# Paired replacements in a minibinder against an anti-sigma factor antagonist

Target, an anti-sigma factor antagonist from Burkholderiales: MPSQGTTAALRIEGEMTIYRAAELKDVLSEALRQAATEARALALDLSLVTEFDSAGVQLLLLARREAERQGQAMHLLAYSPAVREVLDLTGLASRIGHTREGANA

Starting binder, 80 residues: SNEEIKRIAKEVYILLVEYMETGDRELLDEAYGVLEKNYDALPAVKRAVFFSLVAMLKKGELDKFSMEELREGLKKKARQ

In silico complex, binder last:
């Protein structure tokens, strides 16, 4: 069995934008499928995301809905200033920007 | 100026929220027009985010629940 007692983690690095939307949709879908197979929450680490736009927002919202449909949780472990600014500008920081690991910046 | 940036952003937020409430695609075109007209007044990051928001909403790929979440977020920003 995979690491018992931990969440399944995924780190996305670099751009999370329209230019990578199709790739990242597949990456997120596979990570969610794998987490569901292991009966684990999916944890996203976005701390190394250097560019983020509304395609990134769309990816997060769609991934969260898919996790919910599967009865699985999805959490943001951390996110970069680039991600934070977009979540702030869209008013979504409190809804999907909540992390469990410490003081939010 | 910061007041000019706030005024422009508020206009965009209001138009996007109204689009999301009514489905009137002319409101998206109007939001795009506001962004084009005020291109140089907006900081680069805010400008990029707003244009990408318009593009995302034009594609219409969000599910109903995610659309409602985004609408509530933008509505909150429109009130500030």
């Amino acid at each position: 069995m995979p690491s018992q007692g931990t969440t399944a983690a995924l780190r996305i690095e670099g751009e999370m934008t329209i230019y990578r939307a199709a790739e990242l949709k597949d990456v997120l879908s596979e990570a969610l499928r794998q987490a569901a197979t292991e009966a684990r929450a999916l944890a996203l680490d976005l701390s190394l995301v250097t560019e983020f736009d509304s395609a990134g927002v769309q990816l997060l919202l769609l991934a969260r809905r898919e996790a919910e449909r599967q009865g699985q949780a999805m959490h943001l472990l951390a996110y970069s200033p680039a991600v934070r600014e977009v979540l702030d500008l869209t008013g979504l920081a409190s809804r999907i920007g909540h992390t469990r690991e410490g003081a939010n910046a | 100026s910061n007041e000019e940036i706030k005024r422009i952003a508020k206009e965009v937020y209001i138009l996007l929220v109204e689009y999301m409430e009514t489905g009137d695609r002319e409101l998206l075109d109007e939001a795009y027009g506001v962004l084009e007209k005020n291109y140089d007044a907006l900081p680069a990051v805010k400008r990029a985010v707003f244009f990408s928001l318009v593009a995302m909403l034009k594609k219409g790929e969000l599910d109903k629940f995610s659309m409602e979440e985004l609408r509530e977020g933008l509505k909150k920003k429109a009130r500030q």

The target site was mostly helical, with hydrophobic residues (Leu61, Val86, Leu89) among polar (Ser54, Gln58, Thr90) and charged ones (Arg64, Arg65, Glu85). The binder met it mainly through helices 3 and 4 and their connecting loop. Nothing was measured; all structures and binding outcomes were computed predictions.

Each mutant was built on the running best, initially the starting binder. Residues belong to the binder unless identified as the target's.

## 1. D63E, F65E

The predicted binding outlook for D63E with F65E was likely neutral. The longer loop residue Glu63 shifted from target Arg65 to target Leu62. In helix 4, Glu65 lay against target Arg65 as phenylalanine had, but the opposite charges formed no salt bridge. Neither replacement was kept.

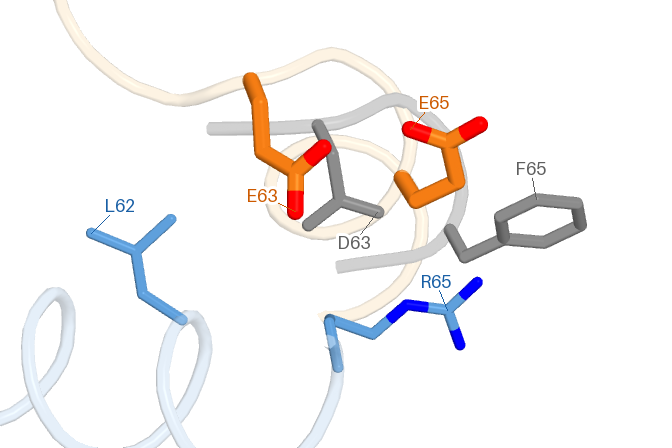
D63E and F65E beside target Leu62 and Arg65, with old side chains gray, new ones orange and target residues blue. Here and below, any dashes link polar atoms that lie close in one sampled model; the discussion ignores those that don't recur across predictions.

## 2. E69L, L70I

E69L with L70I was flagged as probably looser than the running best in the model. Leu69, in helix 4, still touched target Arg64 but could not preserve glutamate's salt bridge, a possible cause. Leu70 had grazed target Thr90 and Leu92, whereas Ile70 leaned on target Leu61. The pair was dropped.

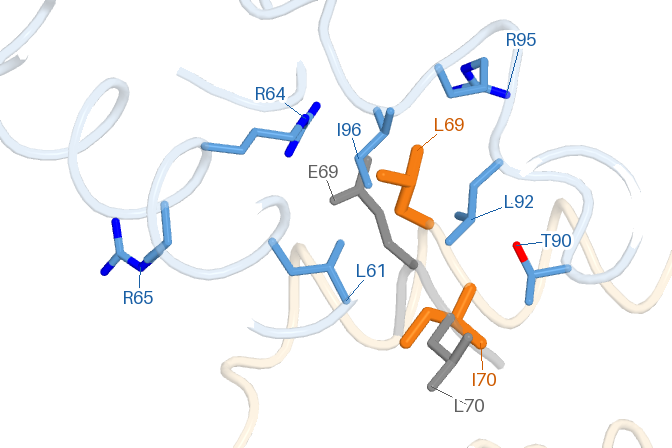
E69L and L70I with target residues including Leu61, Arg64, Thr90 and Leu92.

## 3. V49S, L62K

For V49S with L62K, predicted affinity was lower than that of the running best. In helix 3, Ser49 scarcely reached target Val86 and Leu89, which valine had covered. In the loop, Lys62 gave up leucine's packing against target Gln58 and Leu61. Both replacements removed hydrophobic contact, plausibly explaining the decline, and neither was kept.

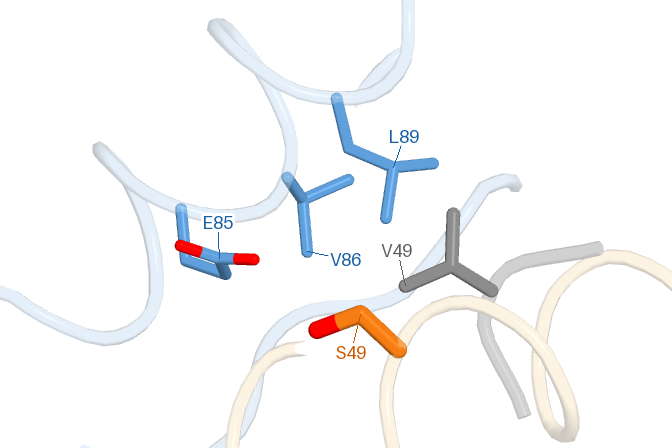
V49S beside target Glu85, Val86 and Leu89.

## 4. K46W, L53Q

Given K46W and L53Q, both in helix 3, the mutant was expected to roughly equal the running best in binding. Trp46 rested on target Leu89, as lysine had. Gln53 hydrogen-bonded to target Ser54 but lost leucine's contact with target Thr90. Gains and losses may have cancelled, and the starting binder stayed.

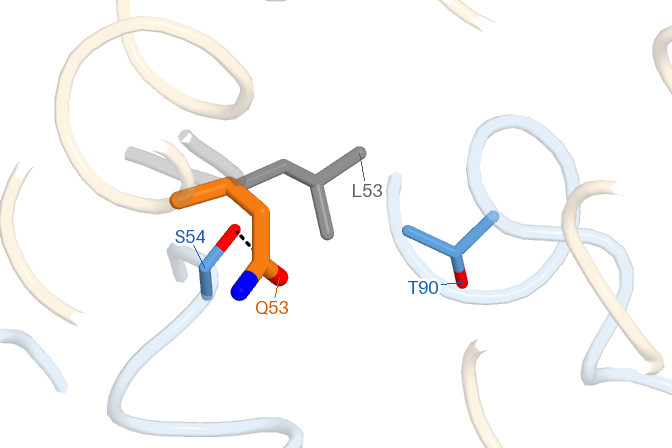
L53Q beside target Ser54 and Thr90.

## 5. V45P, S66T

Given V45P and S66T, the model expected improved binding. Pro45 preserved valine's contact with target Glu85 from helix 3. In helix 4, Ser66 had touched target Leu61, whereas Thr66 packed against and hydrogen-bonded to target Gln58. Threonine offers a methyl as well as a hydroxyl, which may suit that glutamine, although neither replacement was tested alone.

Elsewhere, Phe50 reached target Leu89 and Met56 reached target Ala55. This mutant became the running best.

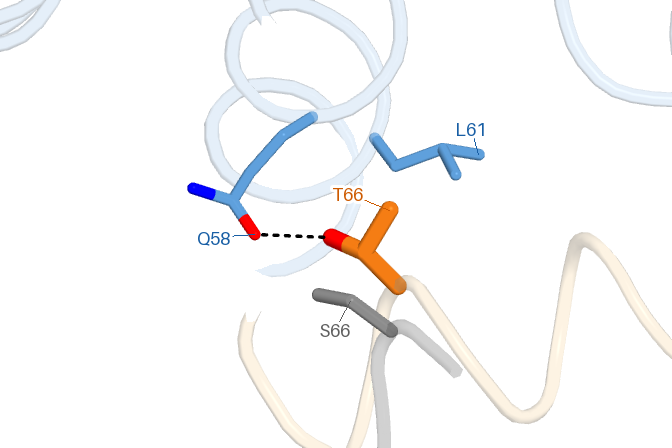
S66T beside target Gln58 and Leu61, with the old binder laid onto the new pose.

## 6. F50L, E69L

F50L with E69L was predicted to be strongly detrimental to binding. Phe50 in helix 3 had covered target Leu89, while Glu69 in the running best touched target Leu61 and formed a salt bridge with target Arg95. The mutant could not be placed reliably, so blaming the lost ring or charge remained conjecture. It was discarded.

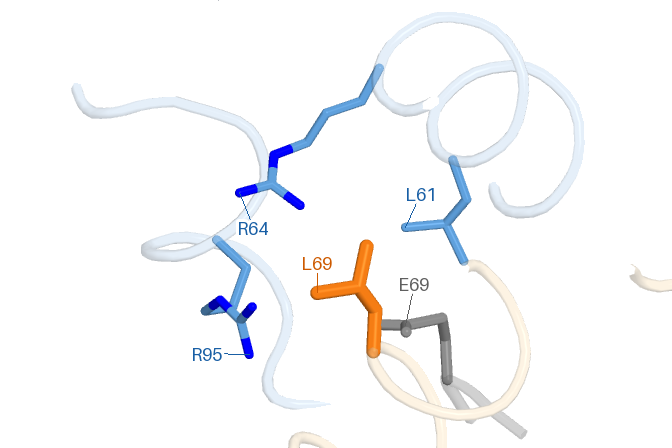
E69L beside target Leu61, Arg64 and Arg95.

## 7. E69Q, G73Y

The computed binding outlook for E69Q with G73Y was strongly negative. Glutamine removed the charge that had paired with target Arg95. Gly73 in helix 4 had skimmed target Thr90, Gly91 and Leu92, perhaps leaving too little room for tyrosine. No dependable complex emerged to check this, and the pair was dropped.

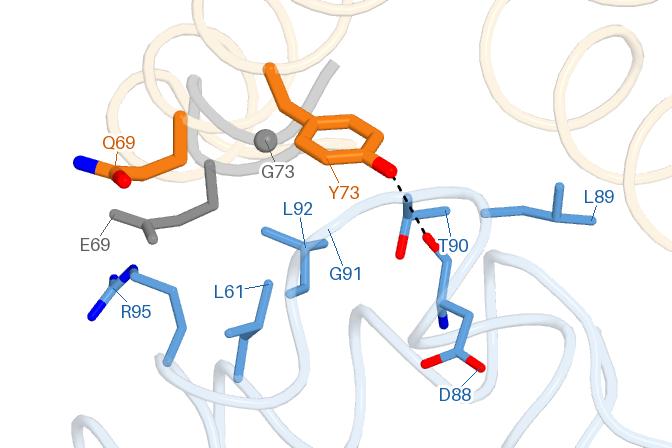
E69Q and G73Y with target residues including Thr90, Gly91, Leu92 and Arg95.

## 8. F65W, G73T

F65W with G73T was flagged as probably far looser in the prediction. Trp65 retained phenylalanine's contacts with target Leu61, Leu62 and Arg65. Thr73 made fuller contact than glycine, including a hydrogen bond to the backbone of target Thr90.

However, Asp63 and Thr66 lost their hydrogen bonds to target Gln58, and Lys76 approached the like-charged target Arg95. The added bulk may have shifted the binder. The running best stood.

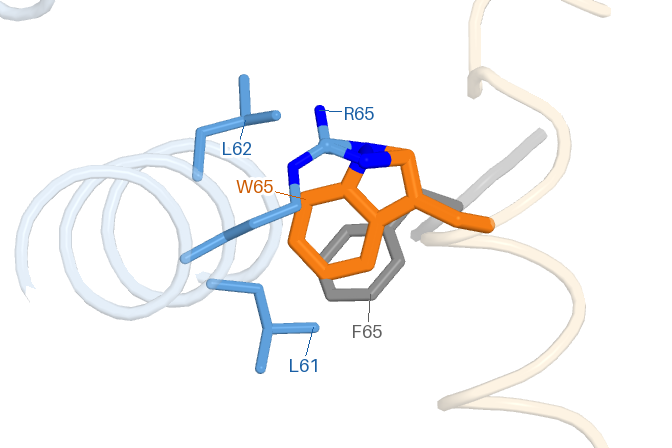
F65W beside target Leu61, Leu62 and Arg65.

## 9. E61Y, G73L

For E61Y with G73L, predicted affinity was far lower. Glu61 in the loop had only brushed target Ile18 and Gln58, and Gly73 also had little contact to lose. Crowding by Leu73 was plausible, but the mutant's placement was too uncertain to show it. Neither replacement was kept.

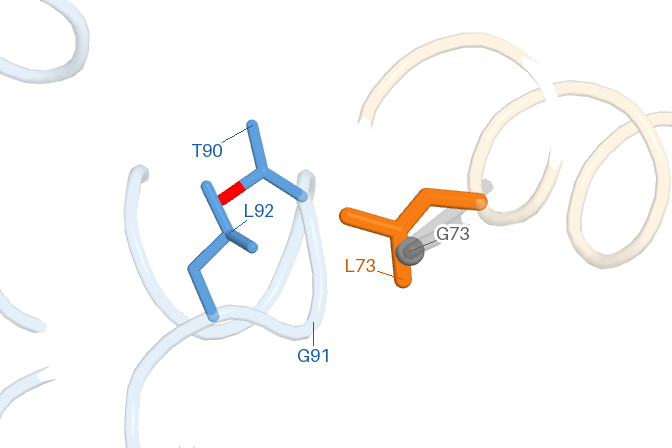
G73L beside target Thr90, Gly91 and Leu92.

## 10. Y13L, L74S

Given Y13L and L74S, the mutant was expected to fall far short of the running best in binding. Y13L removed the helix 1 hydroxyl available to bond with the backbone of target Leu89. L74S removed a helix 4 hydrophobic side chain resting on target Thr90. Either loss could have mattered, but no trustworthy bound structure resulted, and the pair was dropped.

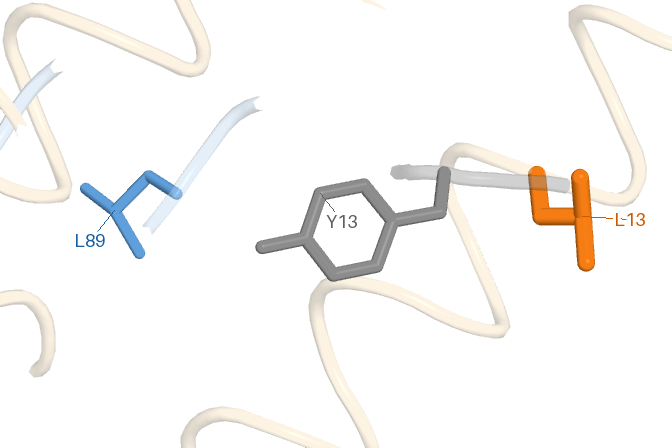
Y13L beside target Leu89, with the mutant laid onto the earlier design's pose.

## 11. K46W, D63E

Given K46W and D63E, the model expected improved binding. Trp46 gave up lysine's salt bridge with target Glu85 but offered target Leu89 a broad aromatic surface. Glu63 kept aspartate's contacts with target Gln58 and Leu62, including a backbone hydrogen bond to the former.

Val49 and Ser52 gained hydrogen bonds to target Ser54, perhaps outweighing the packing that Tyr13, Val49 and Phe50 lost on target Leu89. Each replacement had appeared in a neutral pair (mutants 1 and 4), suggesting that context mattered. Both joined the running best.

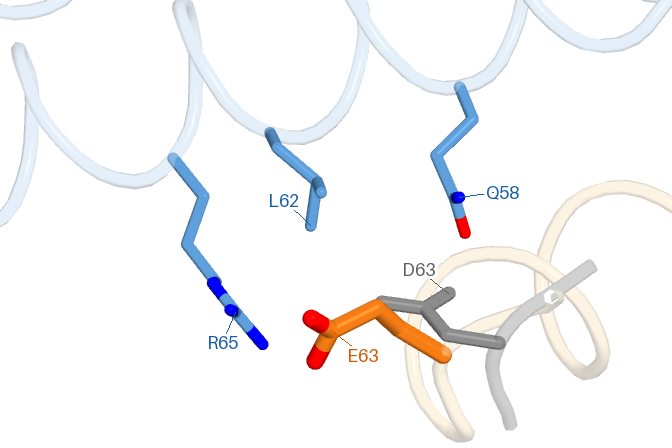
D63E beside target Gln58, Leu62 and Arg65.

## 12. K59R, E69L

K59R with E69L was predicted to be neutral for binding. In helix 3, Arg59 grazed target Ile18, where lysine had made no lasting contact. Leu69 touched target Leu61 and Arg95 without the former salt bridge, but Glu72 now paired with that arginine. This compensation may explain why E69L was tolerated here. The running best was unchanged.

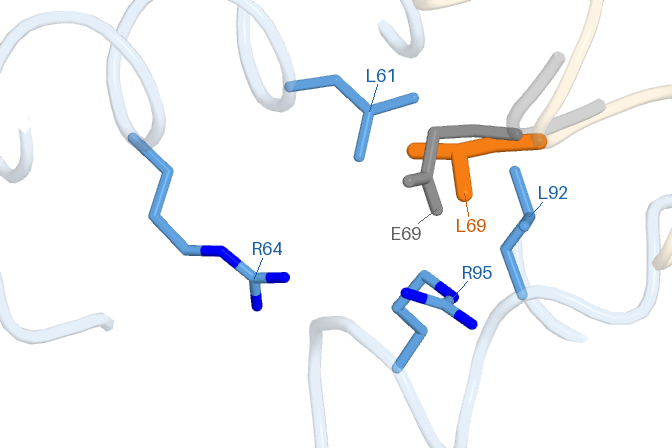
E69L beside target Leu61, Arg64, Leu92 and Arg95.

## 13. K59R, L70I

The modelled binding outlook for K59R with L70I was likely neutral. Arg59 again only brushed target Ile18. Ile70 exchanged leucine's contacts with target Thr90 and Leu92 for target Val57, apparently an even trade in packing. The pair was not kept.

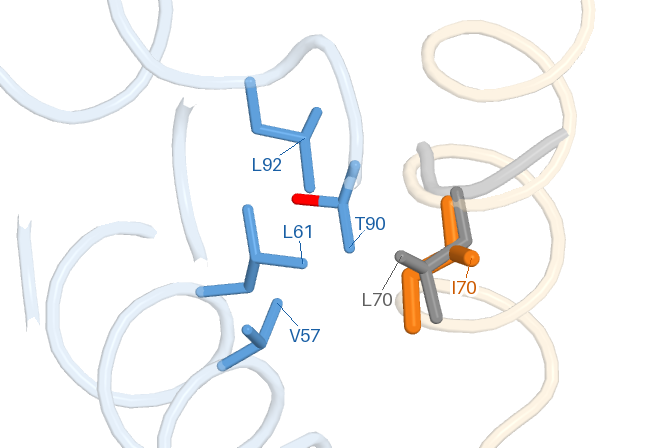
L70I beside target Val57, Leu61, Thr90 and Leu92.

## 14. F65G, G73N

F65G with G73N was flagged by the model as probably looser. Gly65 lacked the ring that had covered target Leu61 and Arg65, and glycine also tends to destabilize helices. Asn73 added hydrogen bonds to the target backbone at Thr90 and Gly91, but Leu70 and Lys77 lost packing nearby. The new bonds seemed insufficient compensation, and the mutant was dropped.

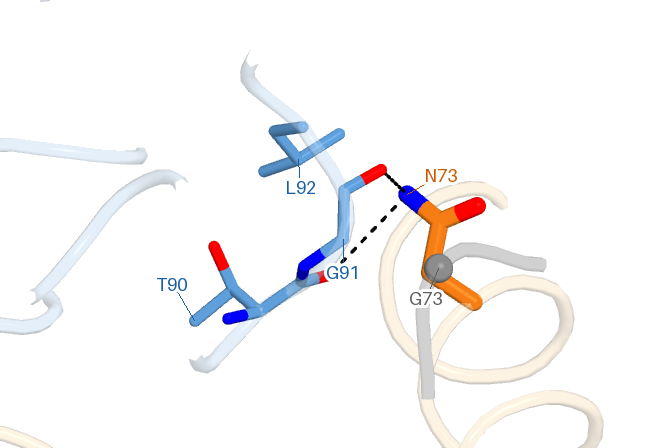
G73N beside target Thr90, Gly91 and Leu92.

## 15. L53H, F65W

For L53H with F65W, computed affinity was far lower. Leu53 had rested against target Ser54, and Phe65 against target Leu61 and Arg65. A polar ring at 53 or a larger one at 65 may have fitted poorly, but no reliable contacts were available to tell. Neither was kept.

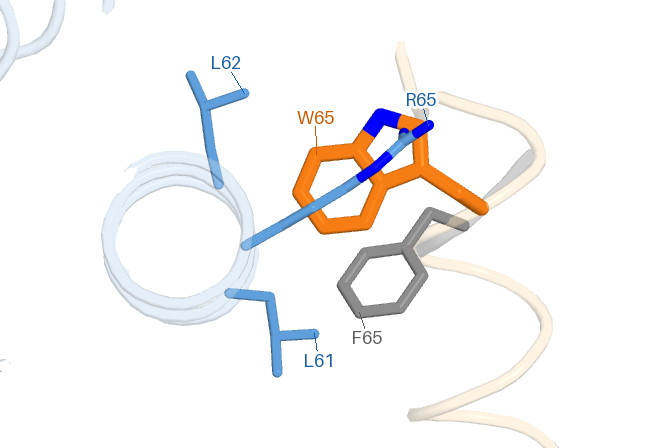
F65W beside target Leu61, Leu62 and Arg65.

## 16. E63L, E69D

Given E63L and E69D, the mutant was expected to fall short of the running best in binding. Local contacts did not explain this: Leu63 kept the backbone hydrogen bond to target Gln58, and Asp69 the salt bridge with target Arg95. Farther away, Tyr13 lost its hydrogen bond to target Leu89 and Ser52 lost one to target Ser54, possibly through a small shift. The running best stood.

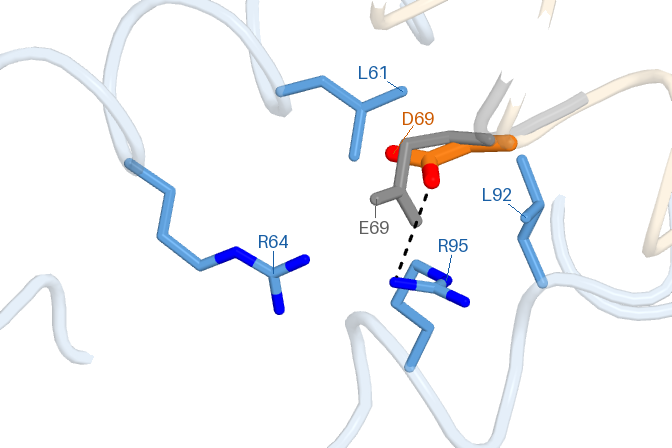
E69D beside target Leu61, Arg64, Leu92 and Arg95.

## 17. A48N, V49K

Given A48N and V49K in helix 3, the model expected diminished binding. Asn48 lost alanine's faint contact with target Phe52 and Asp53. Lys49 formed a salt bridge with target Glu85 but surrendered valine's packing on target Val86 and backbone hydrogen bond to target Ser54. Pro45 and Trp46 also lost contacts. The charge pair apparently could not replace that fit, and the mutant was dropped.

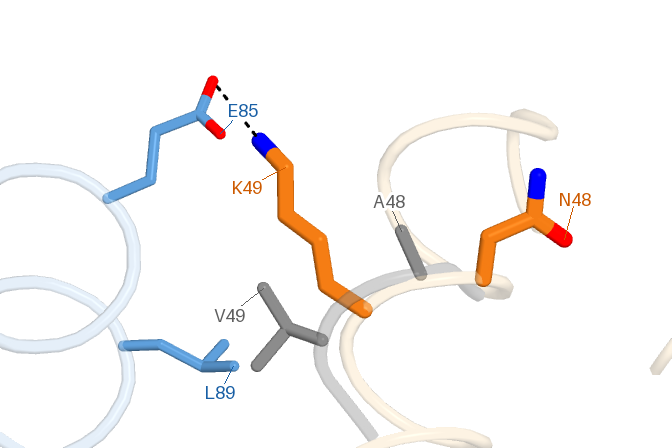
A48N and V49K with target Glu85 and Leu89, the old binder laid onto the new pose.

## 18. P45Y, F65W

P45Y with F65W was predicted to be detrimental to binding. Tyr45 kept proline's contact with target Glu85 and added target Leu89. Trp65 stayed on target Arg65 but moved from target Leu61 to target Leu62. Packing increased elsewhere, yet Ser52 lost a hydrogen bond to target Ser54, perhaps the price of larger rings. Neither replacement was kept.

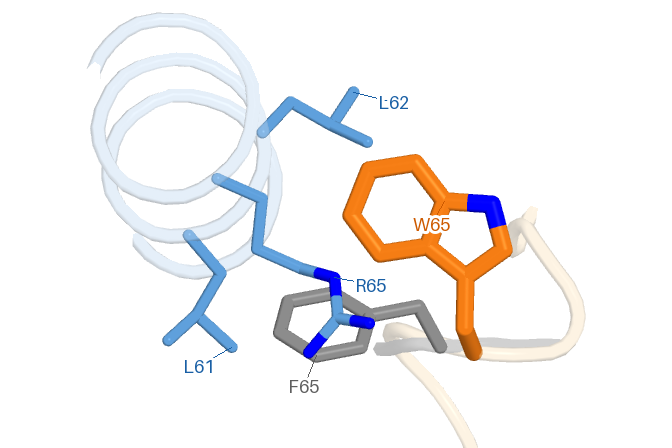
F65W beside target Leu61, Leu62 and Arg65.

## Final design

Mutant 11, carrying V45P, K46W, D63E and S66T, was the overall best. It was predicted to bind far better than the start, with a confidently modelled interface.

Final sequence: SNEEIKRIAKEVYILLVEYMETGDRELLDEAYGVLEKNYDALPAPWRAVFFSLVAMLKKGELEKFTMEELREGLKKKARQ

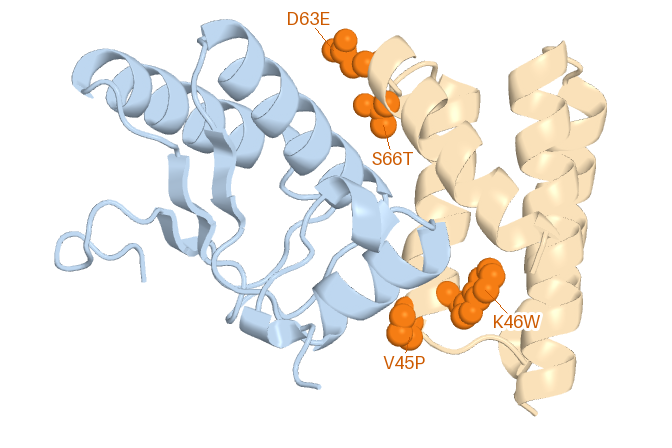
The final complex, with the target pale blue, the binder pale orange and the replaced side chains as orange spheres.

## What this target wants from a binder

The predictions favored hydrophobic packing supported by hydrogen bonds. On helix 3, that meant compact, nonpolar Val49 on target Val86, aromatic Trp46 on target Leu89, and Pro45 beside target Glu85. The Ser52 hydroxyl and nonpolar Leu53 and Met56 surrounded target Ser54, while Tyr13 bonded to the target backbone from helix 1.

In the loop and helix 4, they favored Glu63 and hydroxyl-bearing Thr66 at target Gln58, phenylalanine at 65 over target Leu61 and Arg65, and aliphatic side chains at 70 and 74. An acid near target Arg95 seemed useful, whether from position 69 or 72.

They disfavored polar residues at 49, tryptophan or glycine at 65, and every enlargement of Gly73 tried, though each came with a second replacement. Extra contacts did not appear to pay when hydrogen bonds to target Ser54 or Gln58 were lost.